Mutating a minibinder against a Mut7-C RNAse domain protein

The target was a Mut7-C RNAse domain-containing protein from Halobacteria.

Target sequence: MARRLLLDVMLGKLARYLRMCGYDAAYALDHGVEADDDVLALARDEDRQLVTRDRQLAERAPGGVHVGSREIEDQLRELRREGFELTLSDRPTRCGRCNGRVEPVDAGEAVPDYAPDPADTPCHRCRDCGQVFWKGSHWDDVRERLARL

Starting minibinder: GESLAEKLLRMIKNAFYFFTALMLVDVVEVFVKKNGIDDKEFVRELRKIADEYDDGKISLEELKEKIRELLKKNGFSDEFIEEFLKIIEEFLN

Here is the predicted structure of the unmutated complex.
Amino acid sequence: MARRLLLDVMLGKLARYLRMCGYDAAYALDHGVEADDDVLALARDEDRQLVTRDRQLAERAPGGVHVGSREIEDQLRELRREGFELTLSDRPTRCGRCNGRVEPVDAGEAVPDYAPDPADTPCHRCRDCGQVFWKGSHWDDVRERLARL
Amino acid sequence: GESLAEKLLRMIKNAFYFFTALMLVDVVEVFVKKNGIDDKEFVRELRKIADEYDDGKISLEELKEKIRELLKKNGFSDEFIEEFLKIIEEFLN
């Protein structure tokens, strides 16, 4: 069963990593939500599992997950210990920027100037925000980092 | 009229989900390829600096200083360098 997550305001970078791993990972500040009661209400209303650095807030949320570290690699290790699968999929499914769903770009489709030619390099586009991404050296670096956890 | 420098800054701003310095290098590599620029040494030097940062060997401030030096060496204006470094700090911080 796919986990649907909500990350609190302190975990924006972790949210991006989780999106790269294929998780539906909402980020509280993207929704304009910061106060504890509002975070809990958002998690409940959208049926999301809360991930937070605040232990007491995690205990208030059904199925809430506490991550104690400020460092991203340690946060990822804490999530792995909680049973999260942390691998980059061959087929990206979530936008790292906005959490929207992504789809492949056809070889003849126009892409923004920052992206490589889709005929040369497979690209994916977010349905919601239009961000295009591809598997460059940054992707390989993240994959290797996740493999070393 | 958009200059090459202005185009590069726009491309970096629009590639808006940097959380590693290597992502910056990948965008610069796309830029040089699309504009017919044969500047393999510039890309190689930038990648070396980015690897050091992403491996935790240098701080964000050291990354910015090394990139400033590289950009000055390659003839970029102070105005361009200032904006480039602001983008880096905003996305990697």

All structures and binding effects described here were predicted, not measured.

1. The predicted consequence of F19G/T20S was stronger binding. In the binder's loop, F19 had rested on target R16, Y17 and M20, whereas glycine made only glancing contacts. S20, like the threonine, stayed marginal. However, binder F18 now reached target M20 and V142, and binder F16 reached target R16, so a more flexible loop may have seated these rings better. This became the working design.

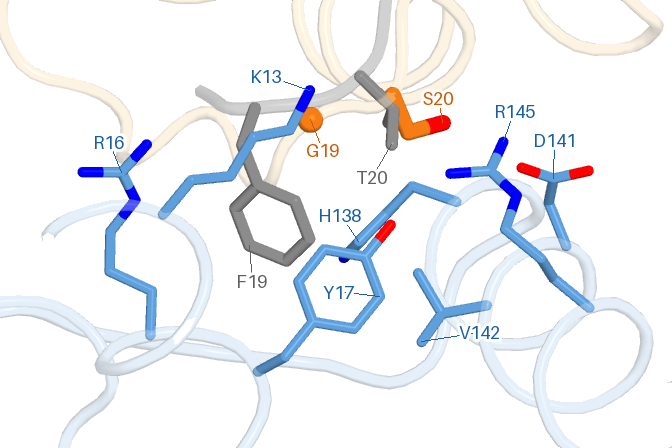
F19G/T20S near target R16, Y17, H138 and D141, with old side chains gray, new ones orange and target residues blue. These views use one predicted model apiece and draw its polar contacts as dashes; the discussion ignores those that don't recur across predictions.

2. R10Q/L22A was expected to weaken binding. Glutamine gave up the helix 1 salt bridge to target D113. In helix 2, L22 had covered target S137, H138 and D141, while alanine reached only H138. Either loss could have been responsible, and neither mutation was kept.

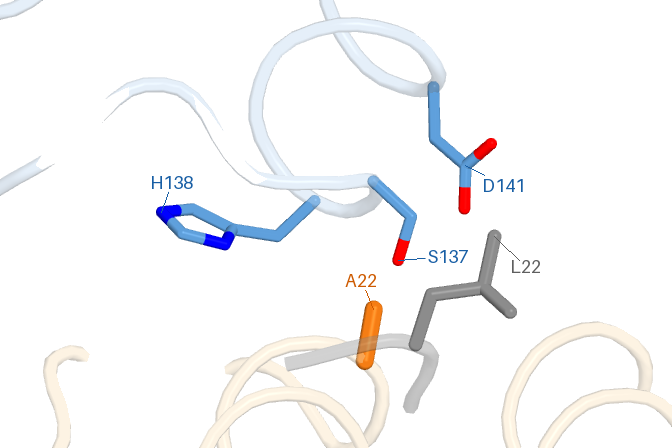
L22A beside target S137, H138 and D141.

3. The F18N/M23L mutant was predicted to bind about as tightly as the working design. Asparagine only brushed the patch that F18 had covered (target R16, Y17, M20 and V142), and L23 kept target H138 but lost W134. Binder F16 also lost target R16 and R97. The contacts did not explain why this cost so little. The working design stayed as it was.

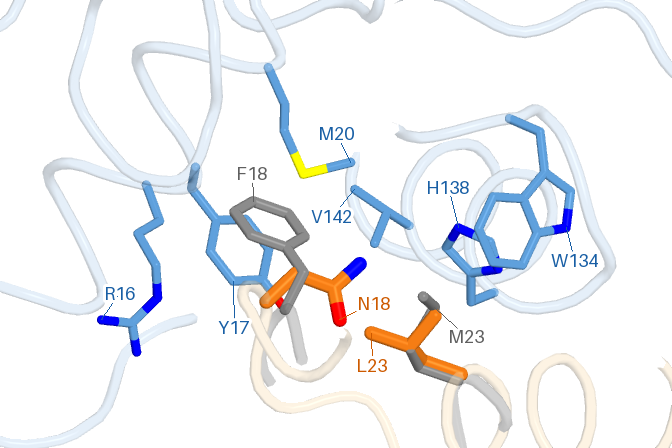
F18N/M23L with target R16, Y17, M20, W134, H138 and V142.

4. With F18H/D26E, the modelled complex formed less readily. H18 retained only target M20. In helix 2, D26 had hydrogen-bonded to both backbone and side chains of target S137 and H138, and glutamate kept those bonds and added one to W134. The longer acid may have fitted with strain, or histidine may have suited the loop poorly. Both were dropped.

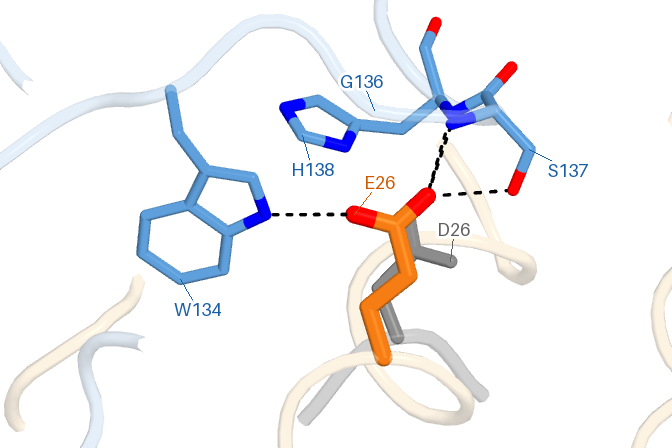
D26E beside target W134, G136, S137 and H138.

5. F18L/D26Q greatly loosened the binder's predicted grip and was discarded. Leucine left the F18 patch for target H138. Q26 still bonded to the backbone of target S137 and H138, but no longer to their side chains. Backbone NH groups at the start of a helix generally favor a carboxylate over a neutral amide, which may have mattered here, though the leucine could share the blame.

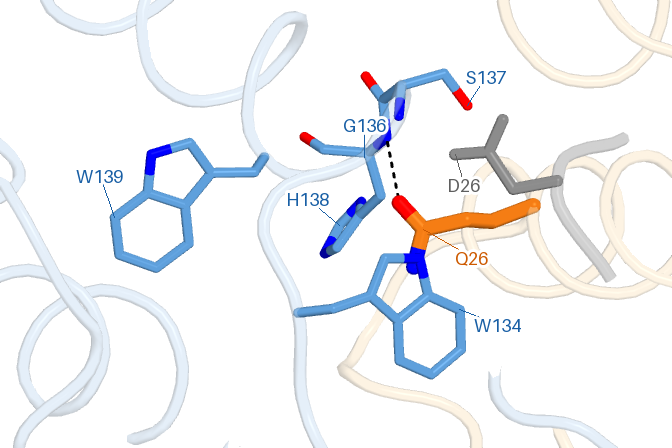
D26Q with target W134, G136, S137, H138 and W139.

6. V27A, the model suggested, would compromise binding. This helix 2 valine had only grazed target Y114 and W134. Alanine settled against Y114, but the binder moved on the target: its N14 lost Y114 and a hydrogen bond to the Q131 backbone, and its F18 lost V142. Despite a new salt bridge from binder D55 to target R145, valine seemed the better spacer, and it was retained.

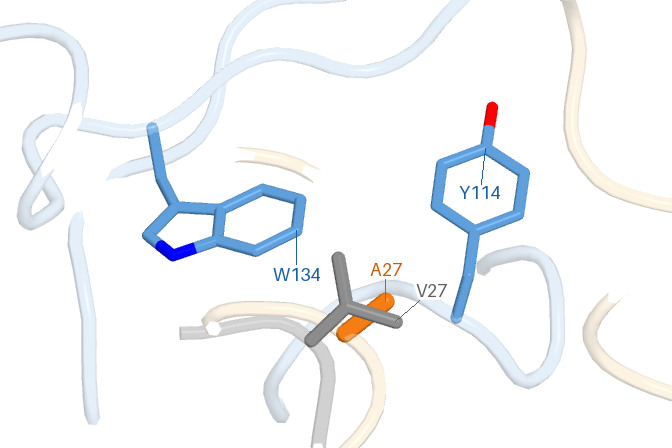
V27A beside target Y114 and W134.

7. For F16P/L22D, the computed result was weaker binding. In the loop, proline kept target Q131 and F133 and picked up Y114, but gave up the phenylalanine's contacts with R16, G96 and R97. D22 gained a hydrogen bond to the target H138 backbone, yet put a negative charge beside target D141. Lost packing and repulsion were both plausible causes, and the pair was set aside.

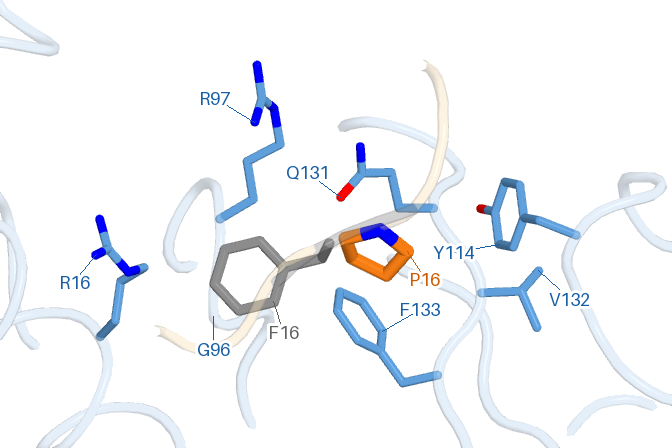
F16P with target R16, G96, R97, Y114, Q131 and F133.

8. D51K was expected to strengthen binding. The aspartate in helix 3 had made no lasting contact, whereas lysine formed salt bridges with target D141 and E144. Binder D55 also paired with target R145, although binder N14 lost its bond to Q131. Swapping an acid for a base opposite an acidic stretch of helix probably explained the gain. D51K joined the working design.

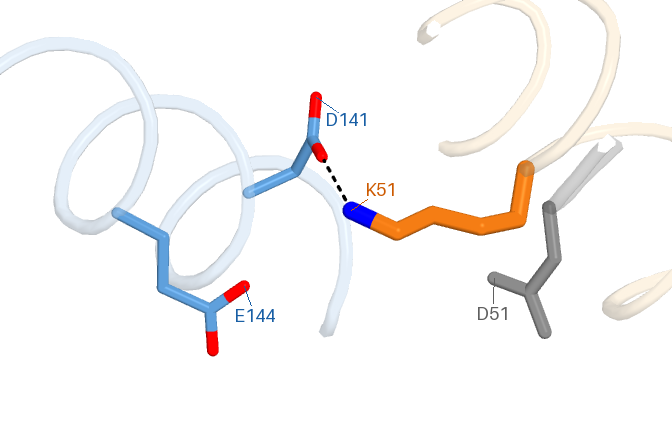
D51K beside target D141 and E144.

9. The V30W/D55K mutant was predicted to bind far less tightly than the working design. V30 in helix 2 had fitted against target Y114, A115 and P116, and D55 in helix 3 had paired with target R145 while lying near D141. The mutant could not be placed reliably, so its contacts were unknown. Tryptophan may have been too bulky, or lysine repelled by R145. Neither was kept.

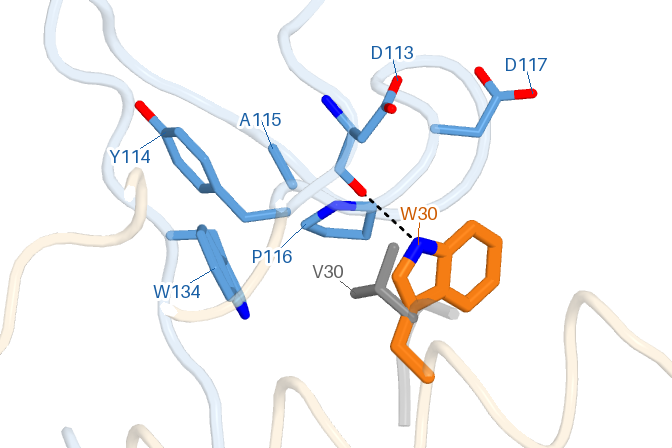
V30W with target Y114, A115, P116 and W134.

10. Upon D26S/K33R, the complex was computed to form less readily. R33 preserved the lysine's salt bridge from helix 2 to target D120. Serine still bonded to the backbone of target S137 and H138, but lost the S137 side chain, which binder E29 took up. Binder K51 also lost target E144. I suspected the missing carboxylate at 26, though it was not tested alone. The mutant was dropped.

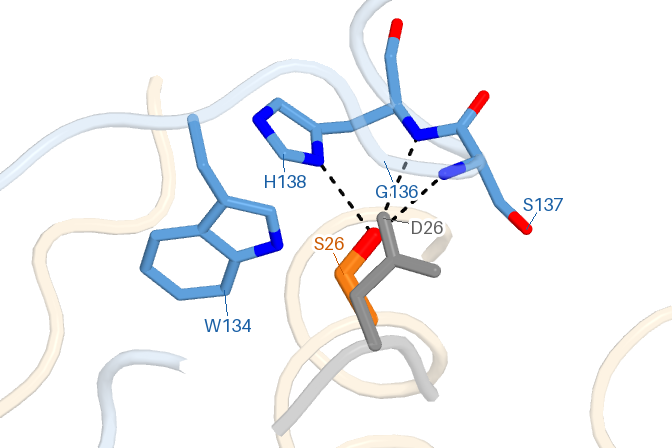
D26S beside target W134, G136, S137 and H138.

11. With N14W/D26Y, the modelled hold on the target was much looser. N14, ending helix 1, had lain against target Y114, and D26 had bonded to target S137 and H138. No trustworthy arrangement emerged for the mutant. Large rings could have crowded either site, and tyrosine also removed the charge at 26. The working design stood.

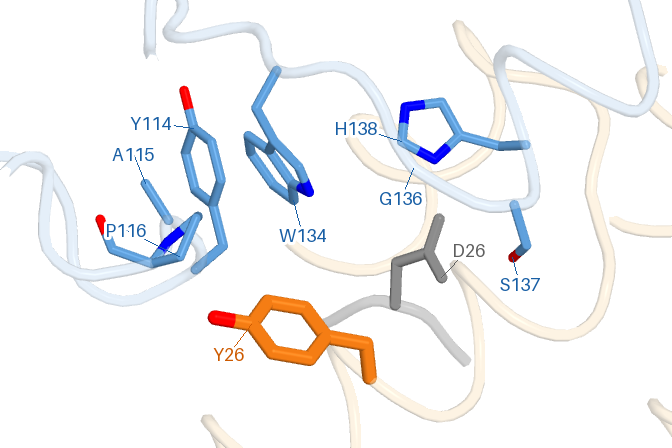
D26Y with target Y114, P116, W134, S137 and H138.

12. K7R would, by prediction, leave binding about the same. Neither side chain at this helix 1 position held a steady contact, which fitted a neutral exchange. Binder F16 lost target R16 and binder K51 lost target E144, apparently at little cost. K7R was not carried forward.

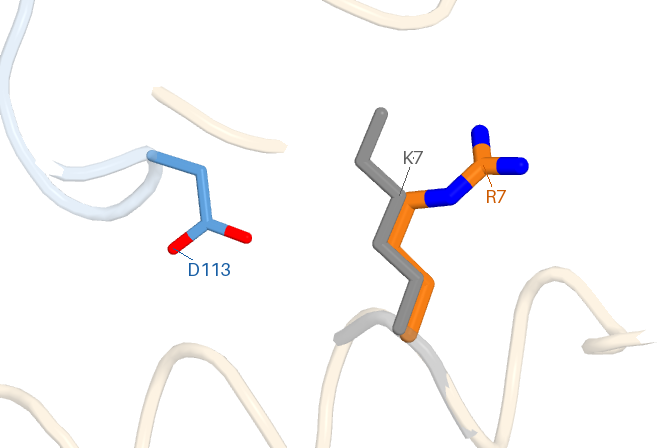
K7R shown with target D113.

13. N14E/Y17R resulted in stronger predicted binding. E14 lay against target Y114, as asparagine had. In the binder's loop, Y17 had held no steady contact, and arginine only skimmed target R16. Binder V30 gained target W134, while binder V27 drew back from Y114 and binder D26 lost its bond to the S137 side chain. These small shifts did not explain the gain. Both mutations entered the working design.

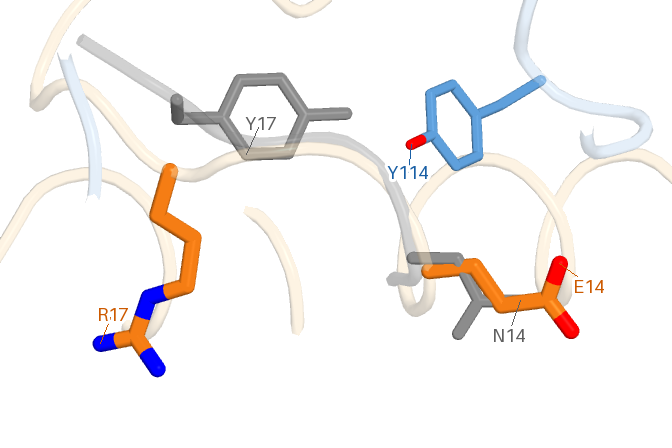
N14E/Y17R shown with target Y114.

14. V27E/K51S was expected to weaken binding severely. V27 had sat lightly by target Y114 and W134, and K51 had paired with target D141. The mutant's placement was too uncertain to read contacts from. Serine could not form that salt bridge, and glutamate may have been hard to bury beside the aromatic rings. Both were discarded.

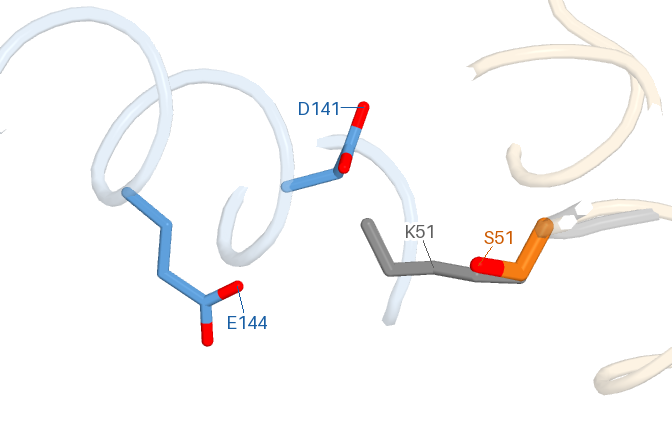
K51S near target D141 and E144, with the mutant laid onto the earlier design's pose.

15. The F16K/F18P mutant bound less tightly in the model than the working design. F16 had lain against target G96, R97 and Q131, and F18 against target R16, Y17, M20 and H138. Lysine merely grazed R97, a like charge, and proline only brushed target R16. Binder K33 also lost its bridge to target D120. The loop had apparently given up most of its packing, and the pair was not kept.

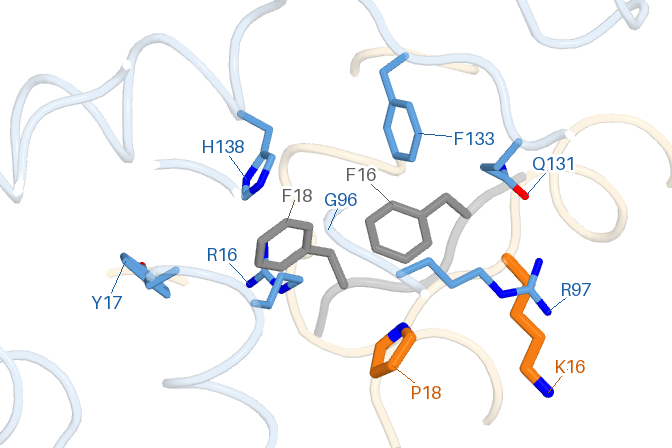
F16K/F18P with target R16, Y17, G96, R97, Q131 and H138.

16. Made alone, F18P was predicted to impair binding. Proline held none of the phenylalanine's contacts. Binder S20 lost its hydrogen bond and packing with target H138, and binder V30 lost target Y114, although binder D26 gained bonds to the S137 and H138 side chains. Since asparagine at 18 had been tolerated alongside M23L, proline's constraint on the loop may have mattered beyond the loss of the ring. F18 stayed.

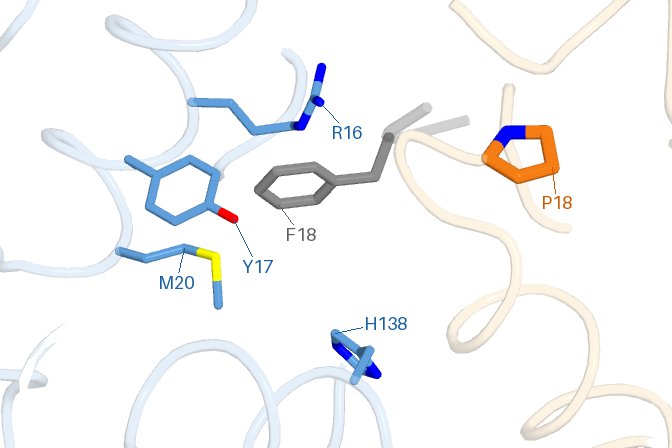
F18P beside target R16, Y17, M20 and H138.

The best design was mutant 13, carrying N14E/Y17R/F19G/T20S/D51K. It was predicted to bind far better than the starting minibinder, through a confidently modelled interface.

Final sequence: GESLAEKLLRMIKEAFRFGSALMLVDVVEVFVKKNGIDDKEFVRELRKIAKEYDDGKISLEELKEKIRELLKKNGFSDEFIEEFLKIIEEFLN

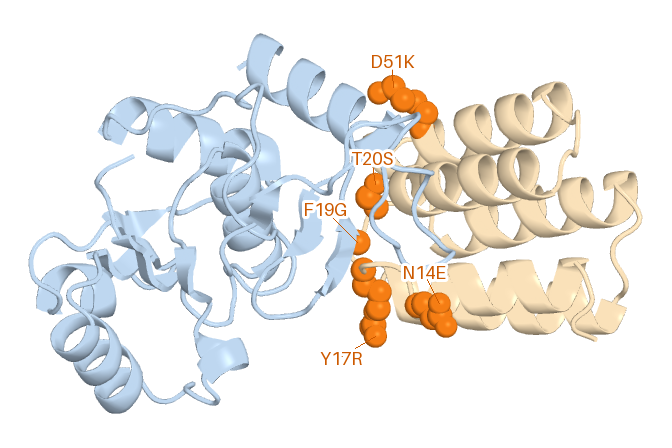
The final complex, with the target pale blue, the binder pale orange and side chains that differ from the start as orange spheres.

The predictions favored a binder centered on helix 2, with aspartate at 26 bonding to the backbone of target S137 and H138, leucine at 22 against H138, and valines at 27 and 30 near target Y114 and W134. Every mutant that replaced binder D26 fared worse, although each carried a second mutation. In the binder's loop, the preferred arrangement was G19 and S20, with F16 against target G96 and R97 and F18 against target R16, Y17 and M20. E14 and R17 helped as a pair, for unclear reasons.

Around the edge, the models favored complementary charges. The clearest case was binder K51 facing target D141. The best design also paired binder R10, K33 and D55 with target D113, D120 and R145, respectively.

The predictions argued most directly against proline at binder position 18 and alanine at 27. With less certainty, because the mutations came in pairs, they also disfavored large rings at 14, 26 or 30, acids at 22 or 27, and proline or lysine in place of F16.